Nanobody mutations against a helical patch of 3-oxoacyl-[acyl-carrier protein] reductase

A histidine, whose ring can both stack and hydrogen-bond, sits between charged residues and leucines on a helical face of 3-oxoacyl-[acyl-carrier protein] reductase from Bacillaceae. That face is the target site here, and the binder is a nanobody. Every structure is computed, and each verdict on binding is a prediction from the modelled interface, not a measurement.

Target sequence: MVDHTEEEWEQMIKGNLDAVFHLLKLTVPAMRSQQFGRIVNYGFQSANTAAGWINRAAFSAAKVGLVSLTKSIAYEEAEHGITANMVCPGDIIGEMKEATILESRKKHDPYTPIGRSGTGEDIARMVLFFCENKSDMITGTVVDVNGGLDVIHQQRK

Starting nanobody: QVQLVESGGGSVQAGGSLRLSCAASGSIFRILVMGWYRQAPGKQRELVAAIFLADVTFYADFVKGRFTISRDNAKNTVYLQMNSLKPEDTAVYYCKAFGITRENLDSIDYYWGQGTQVTVSS

A model of the two together, with the target as the first chain:
Amino acid sequence: MVDHTEEEWEQMIKGNLDAVFHLLKLTVPAMRSQQFGRIVNYGFQSANTAAGWINRAAFSAAKVGLVSLTKSIAYEEAEHGITANMVCPGDIIGEMKEATILESRKKHDPYTPIGRSGTGEDIARMVLFFCENKSDMITGTVVDVNGGLDVIHQQRK
Amino acid sequence: QVQLVESGGGSVQAGGSLRLSCAASGSIFRILVMGWYRQAPGKQRELVAAIFLADVTFYADFVKGRFTISRDNAKNTVYLQMNSLKPEDTAVYYCKAFGITRENLDSIDYYWGQGTQVTVSS
């Protein structure tokens, strides 16, 4: 953390928390007017438990703050037919964001419990589900979509 | 870096029309949202209109069909066609954009233009 420059800190807060706040201020009034909205924010693996990230403290701090903001909006705006949720992918390298599940199944990933890398399709399917009209009961939820990463309490060896 | 340049402001009589433009330039990978805000003297800056990907638009209630927002994705430019202008539309109009740069694909940044004056006379 102490090796972060002040500019790196500010950039991570601006891009991962402040920008979302500003987009919500732009979009929520329209959602209220139509009495319908679906907000899906992106987190990171284990953001809901306030996980840190080695060498990325500013990014993880911003995303943990976004967890709290997501839950606040979810509660406050529920009466207006608006839901707010967060999807937390595992590691998806930029090119894999455009890969299909079928493509990912052709490659073994020994670090993911289900045996394959996450893809943009994995995330998109969750986003679409949250956006359905019938998904109104689901709000304030933070979901990991990572194939079982970090679900086990690590025992000391 | 990213720069937003507004143009098209000026003076017009009530009932007249103006067309504002805002061009984005710099190291932009993708612009997600562009919009217009305005600020009259002694008042807070307020949203006028915004356009999202897929050309989904939003208008403030005071617009009431008088203004139309559009964009040219190839030029990273947003337009605000303002018709039936009223003296109460007098303000500095600011362009705002939300985008992703090529240097940081996992973060959204936002940018403001310098503002352009719109003056509507009785």
């Amino acid at each position: 953390m102490v090796d972060h420059t002040e500019e790196e800190w500010e950039q991570m807060i601006k891009g991962n928390l402040d920008a979302v706040f500003h987009l919500l201020k732009l979009t929520v009034p329209a959602m209220r007017s139509q009495q319908f909205g679906r907000i899906v924010n992106y987190g990171f693996q284990s953001a809901n438990t306030a996980a840190g990230w080695i060498n990325r403290a500013a990014f993880s701090a911003a995303k943990v703050g976004l967890v709290s903001l997501t839950k606040s909006i979810a509660y406050e705006e529920a009466e207006h037919g608006i839901t707010a949720n967060m999807v937390c992918p595992g590691d998806i390298i930029g090119e894999m964001k455009e890969a299909t599940i079928l493509e990912s199944r052709k490659k073994h990933d020994p670090y993911t419990p289900i045996g394959r890398s996450g893809t943009g399709e994995d995330i998109a399917r969750m986003v679409l589900f949250f956006c359905e009209n019938k998904s109104d009961m689901i709000t304030g939820t933070v979901v990991d979509v990572n194939g079982g990463l970090d679900v086990i309490h690590q025992q000391r060896k | 870096q990213v720069q937003l340049v507004e143009s098209g402001g000026g003076s017009v009589q009530a009932g007249g029309s103006l067309r504002l433009s805002c061009a984005a330039s710099g190291s932009i990978f993708r612009i997600l949202v562009m919009g217009w805000y305005r600020q009259a003297p002694g008042k807070q800056r307020e949203l006028v209109a915004a356009i999202f990907l897929a050309d989904v638009t939003f208008y403030a209630d005071f617009v009431k069909g008088r203004f139309t927002i559009s964009r040219d994705n190839a030029k990273n430019t947003v337009y605000l066609q303002m018709n039936s202008l009223k003296p109460e539309d007098t303000a500095v109009y600011y362009c705002k954009a939300f985008g992703i740069t090529r240097e940081n694909l996992d973060s959204i940044d936002y940018y403001w233009g310098q503002g352009t004056q719109v003056t509507v006379s009785s």

Numbering runs sequentially along each chain, with no antibody scheme. All mutations are in the nanobody, and each mutant is built on the best design so far, the template. The first template is the starting nanobody, which has no reliably modelled binding position.

V33F, in CDR1, is less likely to bind than the template, by the model. It replaces a compact side chain with an aromatic ring, but neither design docks convincingly, so contacts cannot explain the difference. V33 stays.

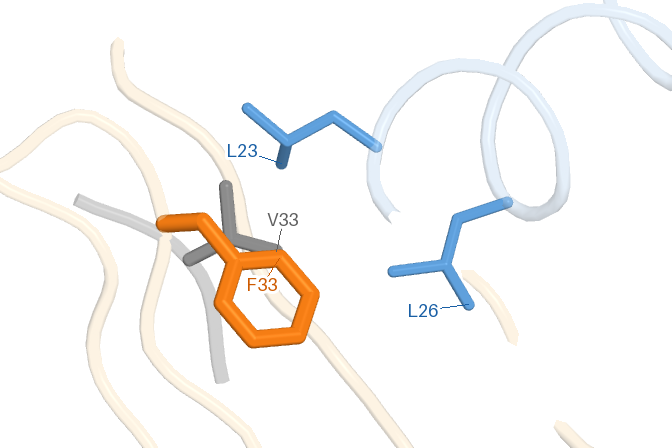
V33F near target L23 and L26, with the old side chain gray, the new one orange and target residues blue. Here and below, any dashes link polar atoms that lie close in one sampled model; a bond that most other predictions lack is treated as absent in the text.

F52Y, in CDR2, is expected to be a weaker binder. The mutation adds only a hydroxyl to the ring, and with the placement still uncertain there is no telling what that group meets. The template keeps F52.

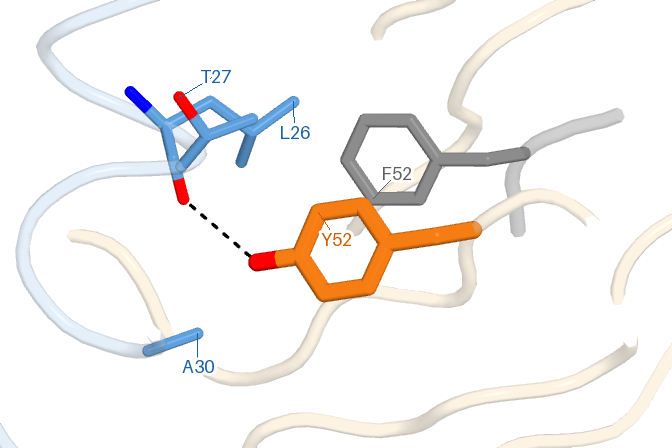
F52Y with target L26, T27 and A30.

Pairing F58N in CDR2 with S107G in CDR3 makes binding more likely, by the model, and a credible complex now appears. The N58 side chain hydrogen-bonds to the backbone of target L26, which a phenylalanine ring cannot do. G107 lightly brushes target G15 and N16, where having no side chain may let the loop lie close to the helix. Either mutation could be responsible, and both enter the template.

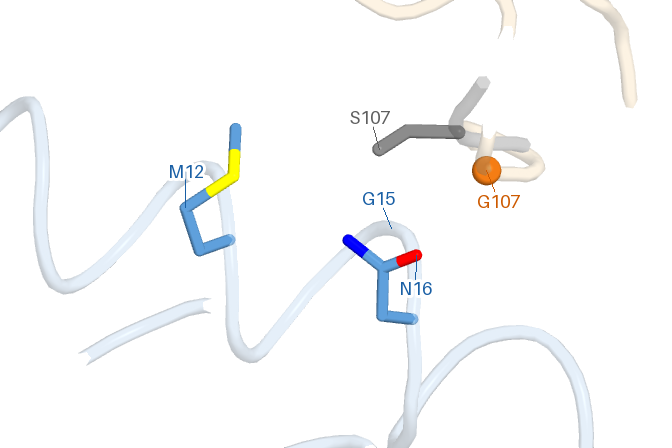
S107G beside target M12, G15 and N16.

K96R, in CDR3, is expected to give a stronger binder. The lysine only grazes target H22, whereas the arginine packs against it. Both are positively charged, so the gain probably comes from arginine's reach and its flat guanidinium group, which suits a histidine ring. R96 is carried forward.

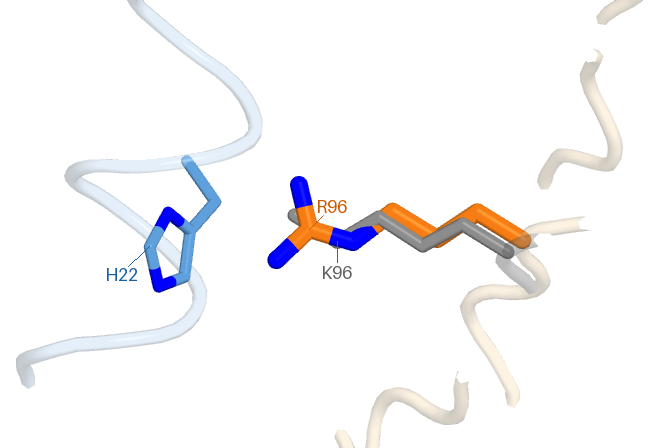
K96R next to target H22.

With N104D and I108L, both in CDR3, the model finds binding less likely. Position 104 trades faint contact with target Q11 and M12 for equally faint contact with target K97. L108 packs on target G15 and A19, but lacks the backbone-to-backbone hydrogen bond that I108 makes with G15. Elsewhere, nanobody L105 gains packing on target Y42, and nanobody D109 gains packing and a salt bridge with target K14. The loop seems to shift, and the new contacts apparently do not repay the loss. Neither mutation is kept.

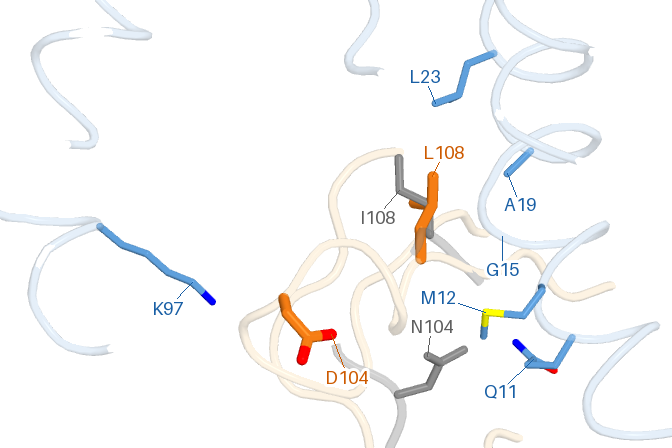
I108L and N104D with target Q11, M12, G15, A19, L23 and K97.

The CDR3 mutant F98D with D106T is expected to be a much weaker binder and has no dependable docked position. In the template, F98 lies against target H22, L23 and L26, while D106 packs on target M12 and forms a salt bridge with target R56. The mutant puts a charge where the surface is greasy and removes one where it has a partner, and either could be costly.

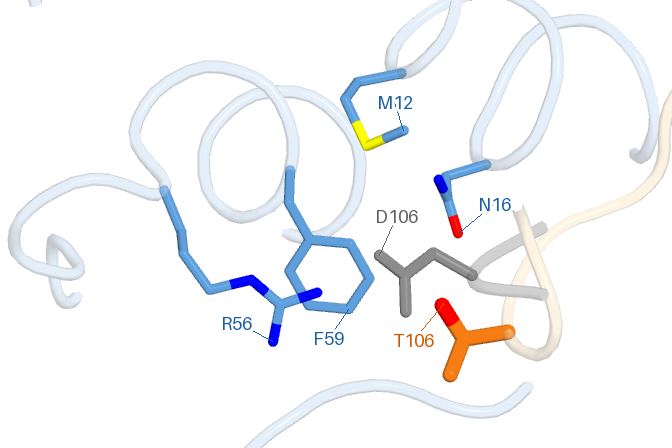
D106T, laid onto the template's pose, with target M12, N16, R56 and F59.

R96K with Y110S, again in CDR3, is far less likely to bind, by the model, and the complex becomes uncertain. The template's Y110 packs across target K14, D18, A19 and H22, with a backbone hydrogen bond to K14 and a further hydrogen bond to H22. Serine has a hydroxyl but is too short to cover that surface, and the mutant also gives up the arginine that packs on H22.

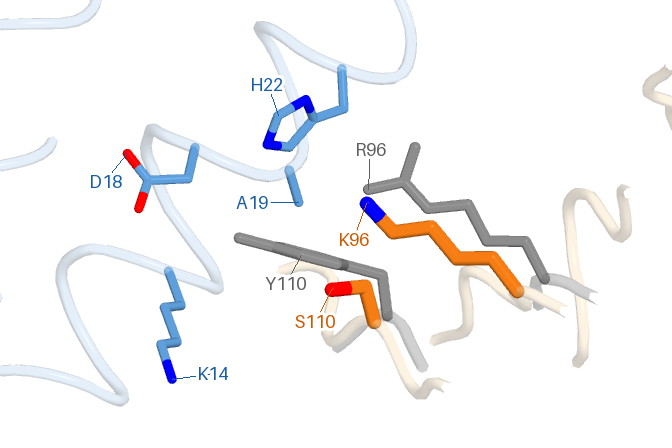
Y110S and R96K with target K14, D18, A19 and H22.

Combining R96K with N104D gives what is expected to be a weaker binder, although it still docks. K96 again only skims target H22, and D104 loses the asparagine's light contact with target Q11 and M12. This fits the earlier preference for arginine. It also suggests that the steeper fall of the previous mutant owes much to losing Y110. The template stands.

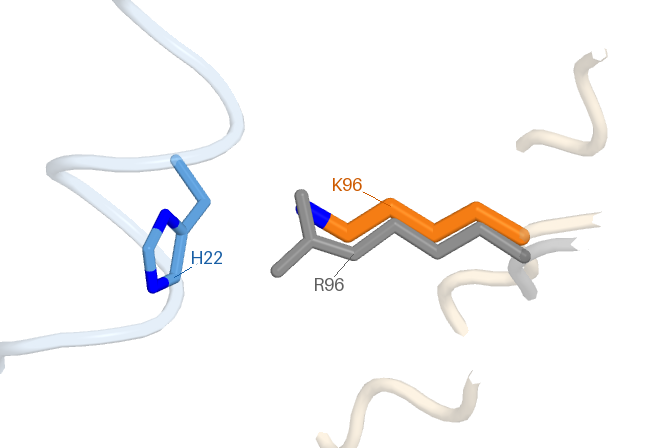
R96K beside target H22.

For F52N with N104R, the model makes binding far less likely and cannot place the nanobody with confidence. In the template, F52 packs on target T27, and N104 sits at the fringe by target Q11 and M12. Asparagine offers much less packing surface than the ring, while arginine adds bulk and charge to CDR3. Their separate effects are unknown.

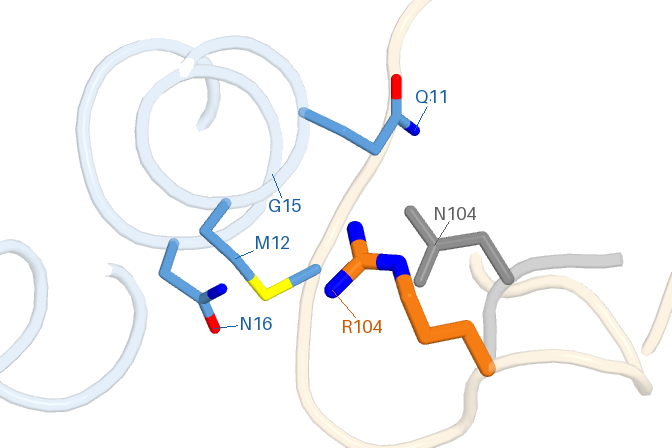
N104R near target Q11, M12, G15 and N16.

V33H on its own is expected to be a much weaker binder, with no reliable docking. The template's valine sits just within reach of target L23 and L26. Since phenylalanine also fared worse here, albeit in the starting design, a ring may simply be too large, and histidine's polarity is a poor match for leucines besides.

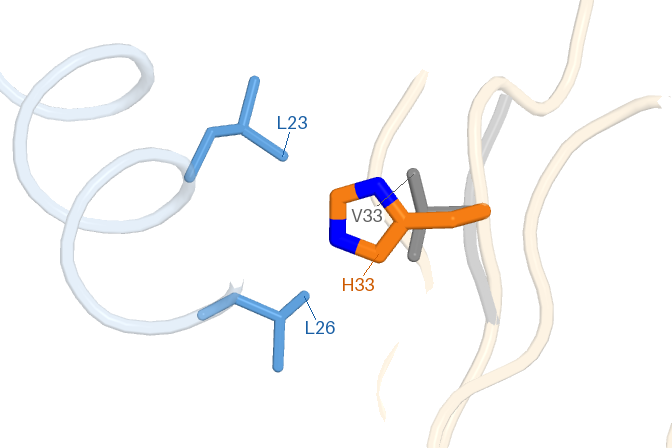
V33H, laid onto the template's pose, with target L23 and L26.

D106T together with Y110W is much less likely to bind, by the model. T106 makes only glancing contact with target N16, R56 and F59, in place of the aspartate's salt bridge to R56 and packing on M12. W110 still covers target K14, D18, A19 and H22, but without the tyrosine's hydrogen bonds to K14 and H22. Aromatic coverage survives while polar links disappear at both positions, which suggests that packing alone is not enough.

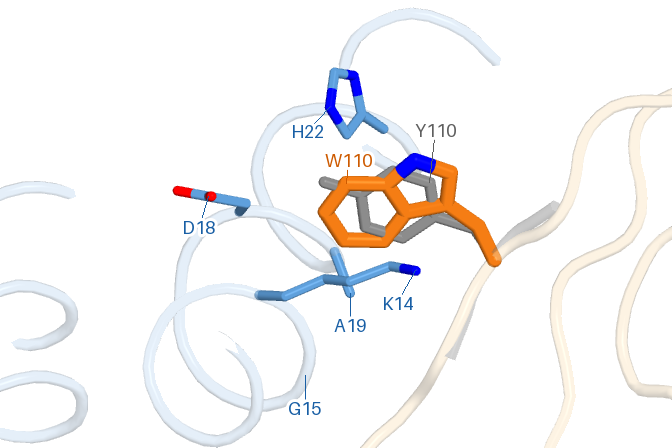
Y110W against target K14, G15, D18, A19 and H22.

A much weaker binder is expected from I108Y with Y110L, and no trustworthy complex forms. The template's I108 packs on target A19 while its backbone bonds to that of target G15, so a tyrosine there may crowd a close approach. Leucine at 110 has neither the flat ring nor the hydroxyl that tyrosine presents to the area around target H22.

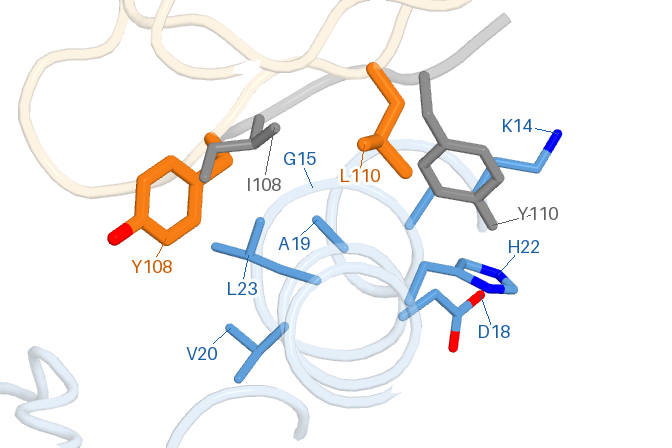
Y110L and I108Y with target K14, G15, D18, A19, H22 and L23.

R96E plus Y110N leaves the nanobody far less likely to bind, by the model, and without a settled position. Both original side chains pack on target H22. Glutamate reverses the charge at 96, and asparagine, though able to hydrogen-bond, is probably too small to span the surface that Y110 covers.

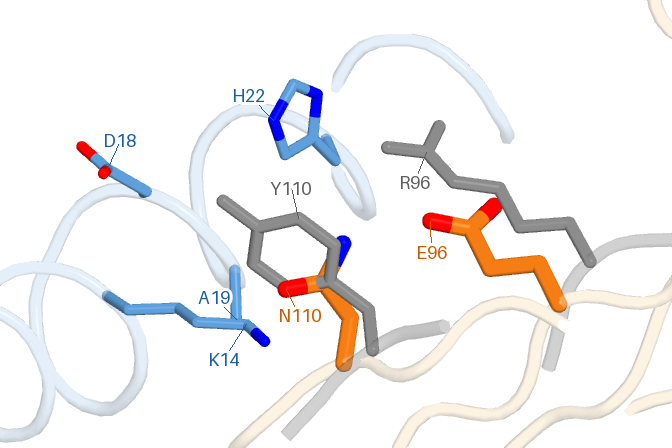
Y110N and R96E with target K14, D18, A19 and H22.

The R96K and Y110V mutant is expected to be a far weaker binder, and its docking is unreliable too. Valine can neither match the tyrosine's reach from target K14 to H22 nor hydrogen-bond through its side chain. The other R96K mutant that retains Y110 still docks, so the valine is the likelier reason for the size of this drop.

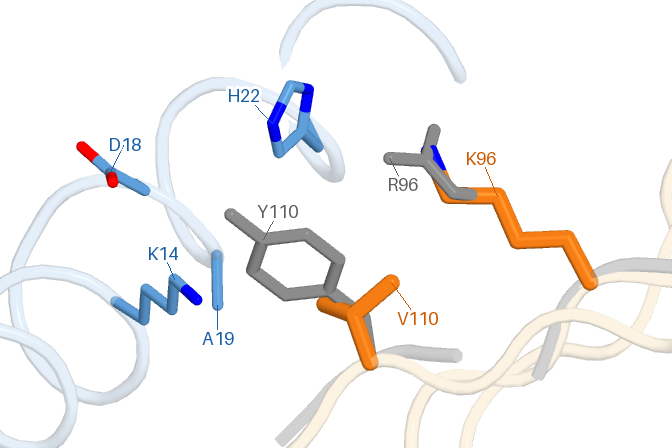
Y110V and R96K with target K14, D18, A19 and H22.

G99L with I100L, in CDR3, is more likely to bind, by the model. Neither position touches the target consistently, before or after, so the contacts do not explain the gain. Replacing a flexible glycine might steady the loop, but that is a guess, and the two mutations are not tested apart. Both join the template.

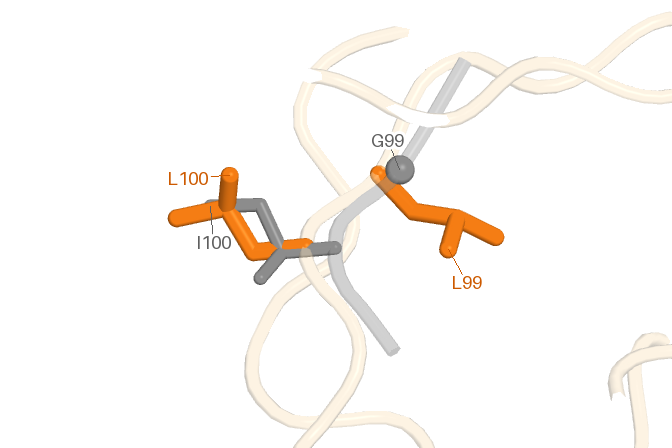
G99L and I100L, with no target residue close enough to be drawn.

G107E with Y110F is expected to bind much more weakly than this new template. Where the glycine hardly makes contact, E107 packs on target M12, G15 and N16 and hydrogen-bonds to N16. F110 keeps the tyrosine's packing and its backbone bond to target K14 but, lacking the hydroxyl, loses the hydrogen bond to target H22. Nanobody D109 gains a salt bridge with K14, yet the D106 salt bridge to target R56 and the I108 backbone bond to target G15 both vanish. The glutamate may be displacing its neighbours, though the missing hydroxyl could matter as well.

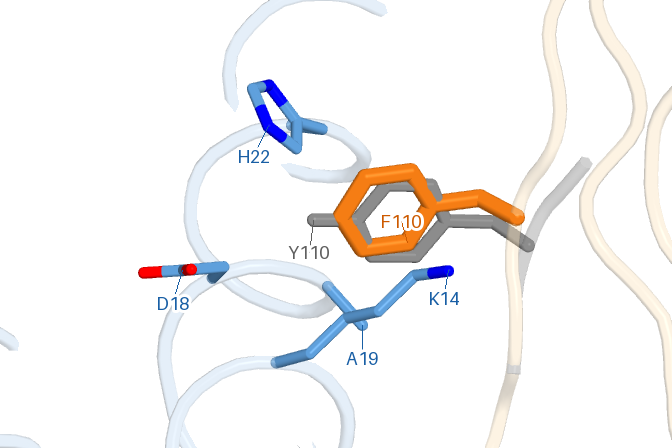
Y110F with target K14, D18, A19 and H22.

By the model, D106T with G107P is far less likely to bind. The current template's D106 has a backbone hydrogen bond to target N16 and the salt bridge to target R56, whereas T106 makes no lasting contact. P107 packs on target G15 and N16, and nanobody V33 now packs on target L23. As with glutamate, extra contact at 107 accompanies a loss next door, although here 106 is itself mutated. Proline may also force an unsuitable bend.

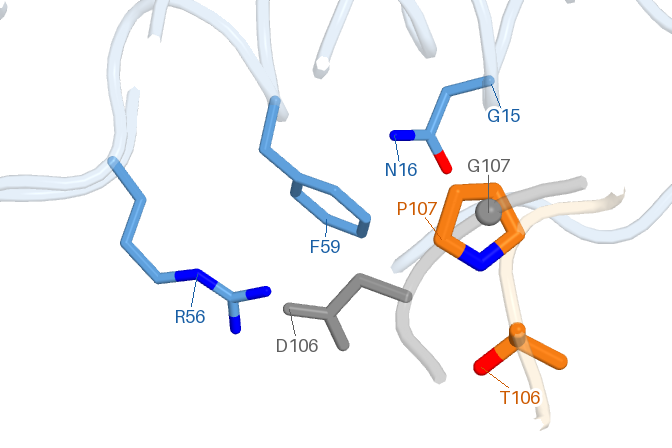
D106T and G107P with target G15, N16, R56 and F59.

A50D, in CDR2, is expected to make a much weaker binder. The alanine packs on target L26, which the aspartate scarcely reaches. Nanobody F52 also loses its packing on L26, while F98 picks up that leucine and I108 gains target L23. A carboxylate beside a leucine is probably costly to strip of water, and the interface appears to shift around it. A50 stays.

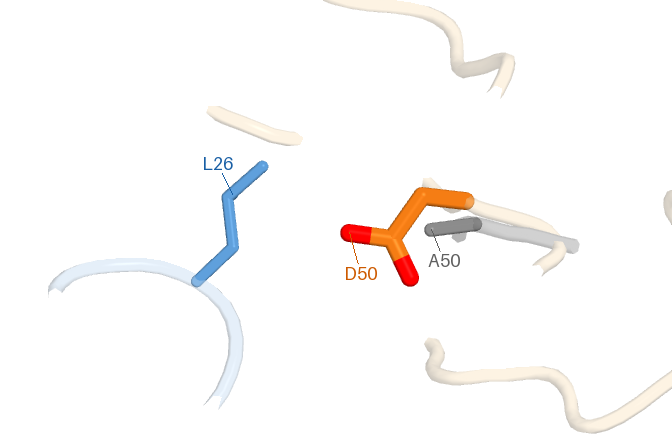
A50D next to target L26.

The best design overall carries F58N, K96R, G99L, I100L and S107G. By the model it is far more likely to bind than the starting nanobody, though its predicted interface is only moderately confident.

Final nanobody: QVQLVESGGGSVQAGGSLRLSCAASGSIFRILVMGWYRQAPGKQRELVAAIFLADVTNYADFVKGRFTISRDNAKNTVYLQMNSLKPEDTAVYYCRAFLLTRENLDGIDYYWGQGTQVTVSS

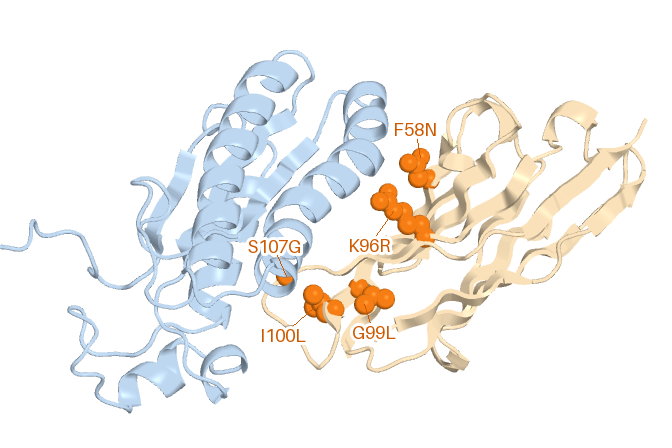
The whole final complex, with the target pale blue, the nanobody pale orange and side chains that differ from the start as orange spheres.

The predictions favor a binder that surrounds target H22 with flat side chains: arginine at 96, phenylalanine at 98, which also covers target L23, and tyrosine at 110, offering both a ring and a hydroxyl. Toward one end of the site, they favor aspartate at 106 to pair with target R56, glycine at 107, and isoleucine at 108 to pack on target A19 with its backbone bonded to target G15. Toward the other, they favor nonpolar cover for target L26 from framework L47, A50 and F52, with N58 bonding to that leucine's backbone. Leucines at 99 and 100 are favored as a pair despite making no steady contact.

The clearest things to avoid are a negative charge at 50 and a ring at 33. Every mutant that replaces D106 or Y110, or enlarges G107, also fares far worse in the predictions, though each carries a second mutation that may share the blame. New contacts appear to be a poor trade when they cost the hydrogen bonds and salt bridge that hold CDR3 against the target.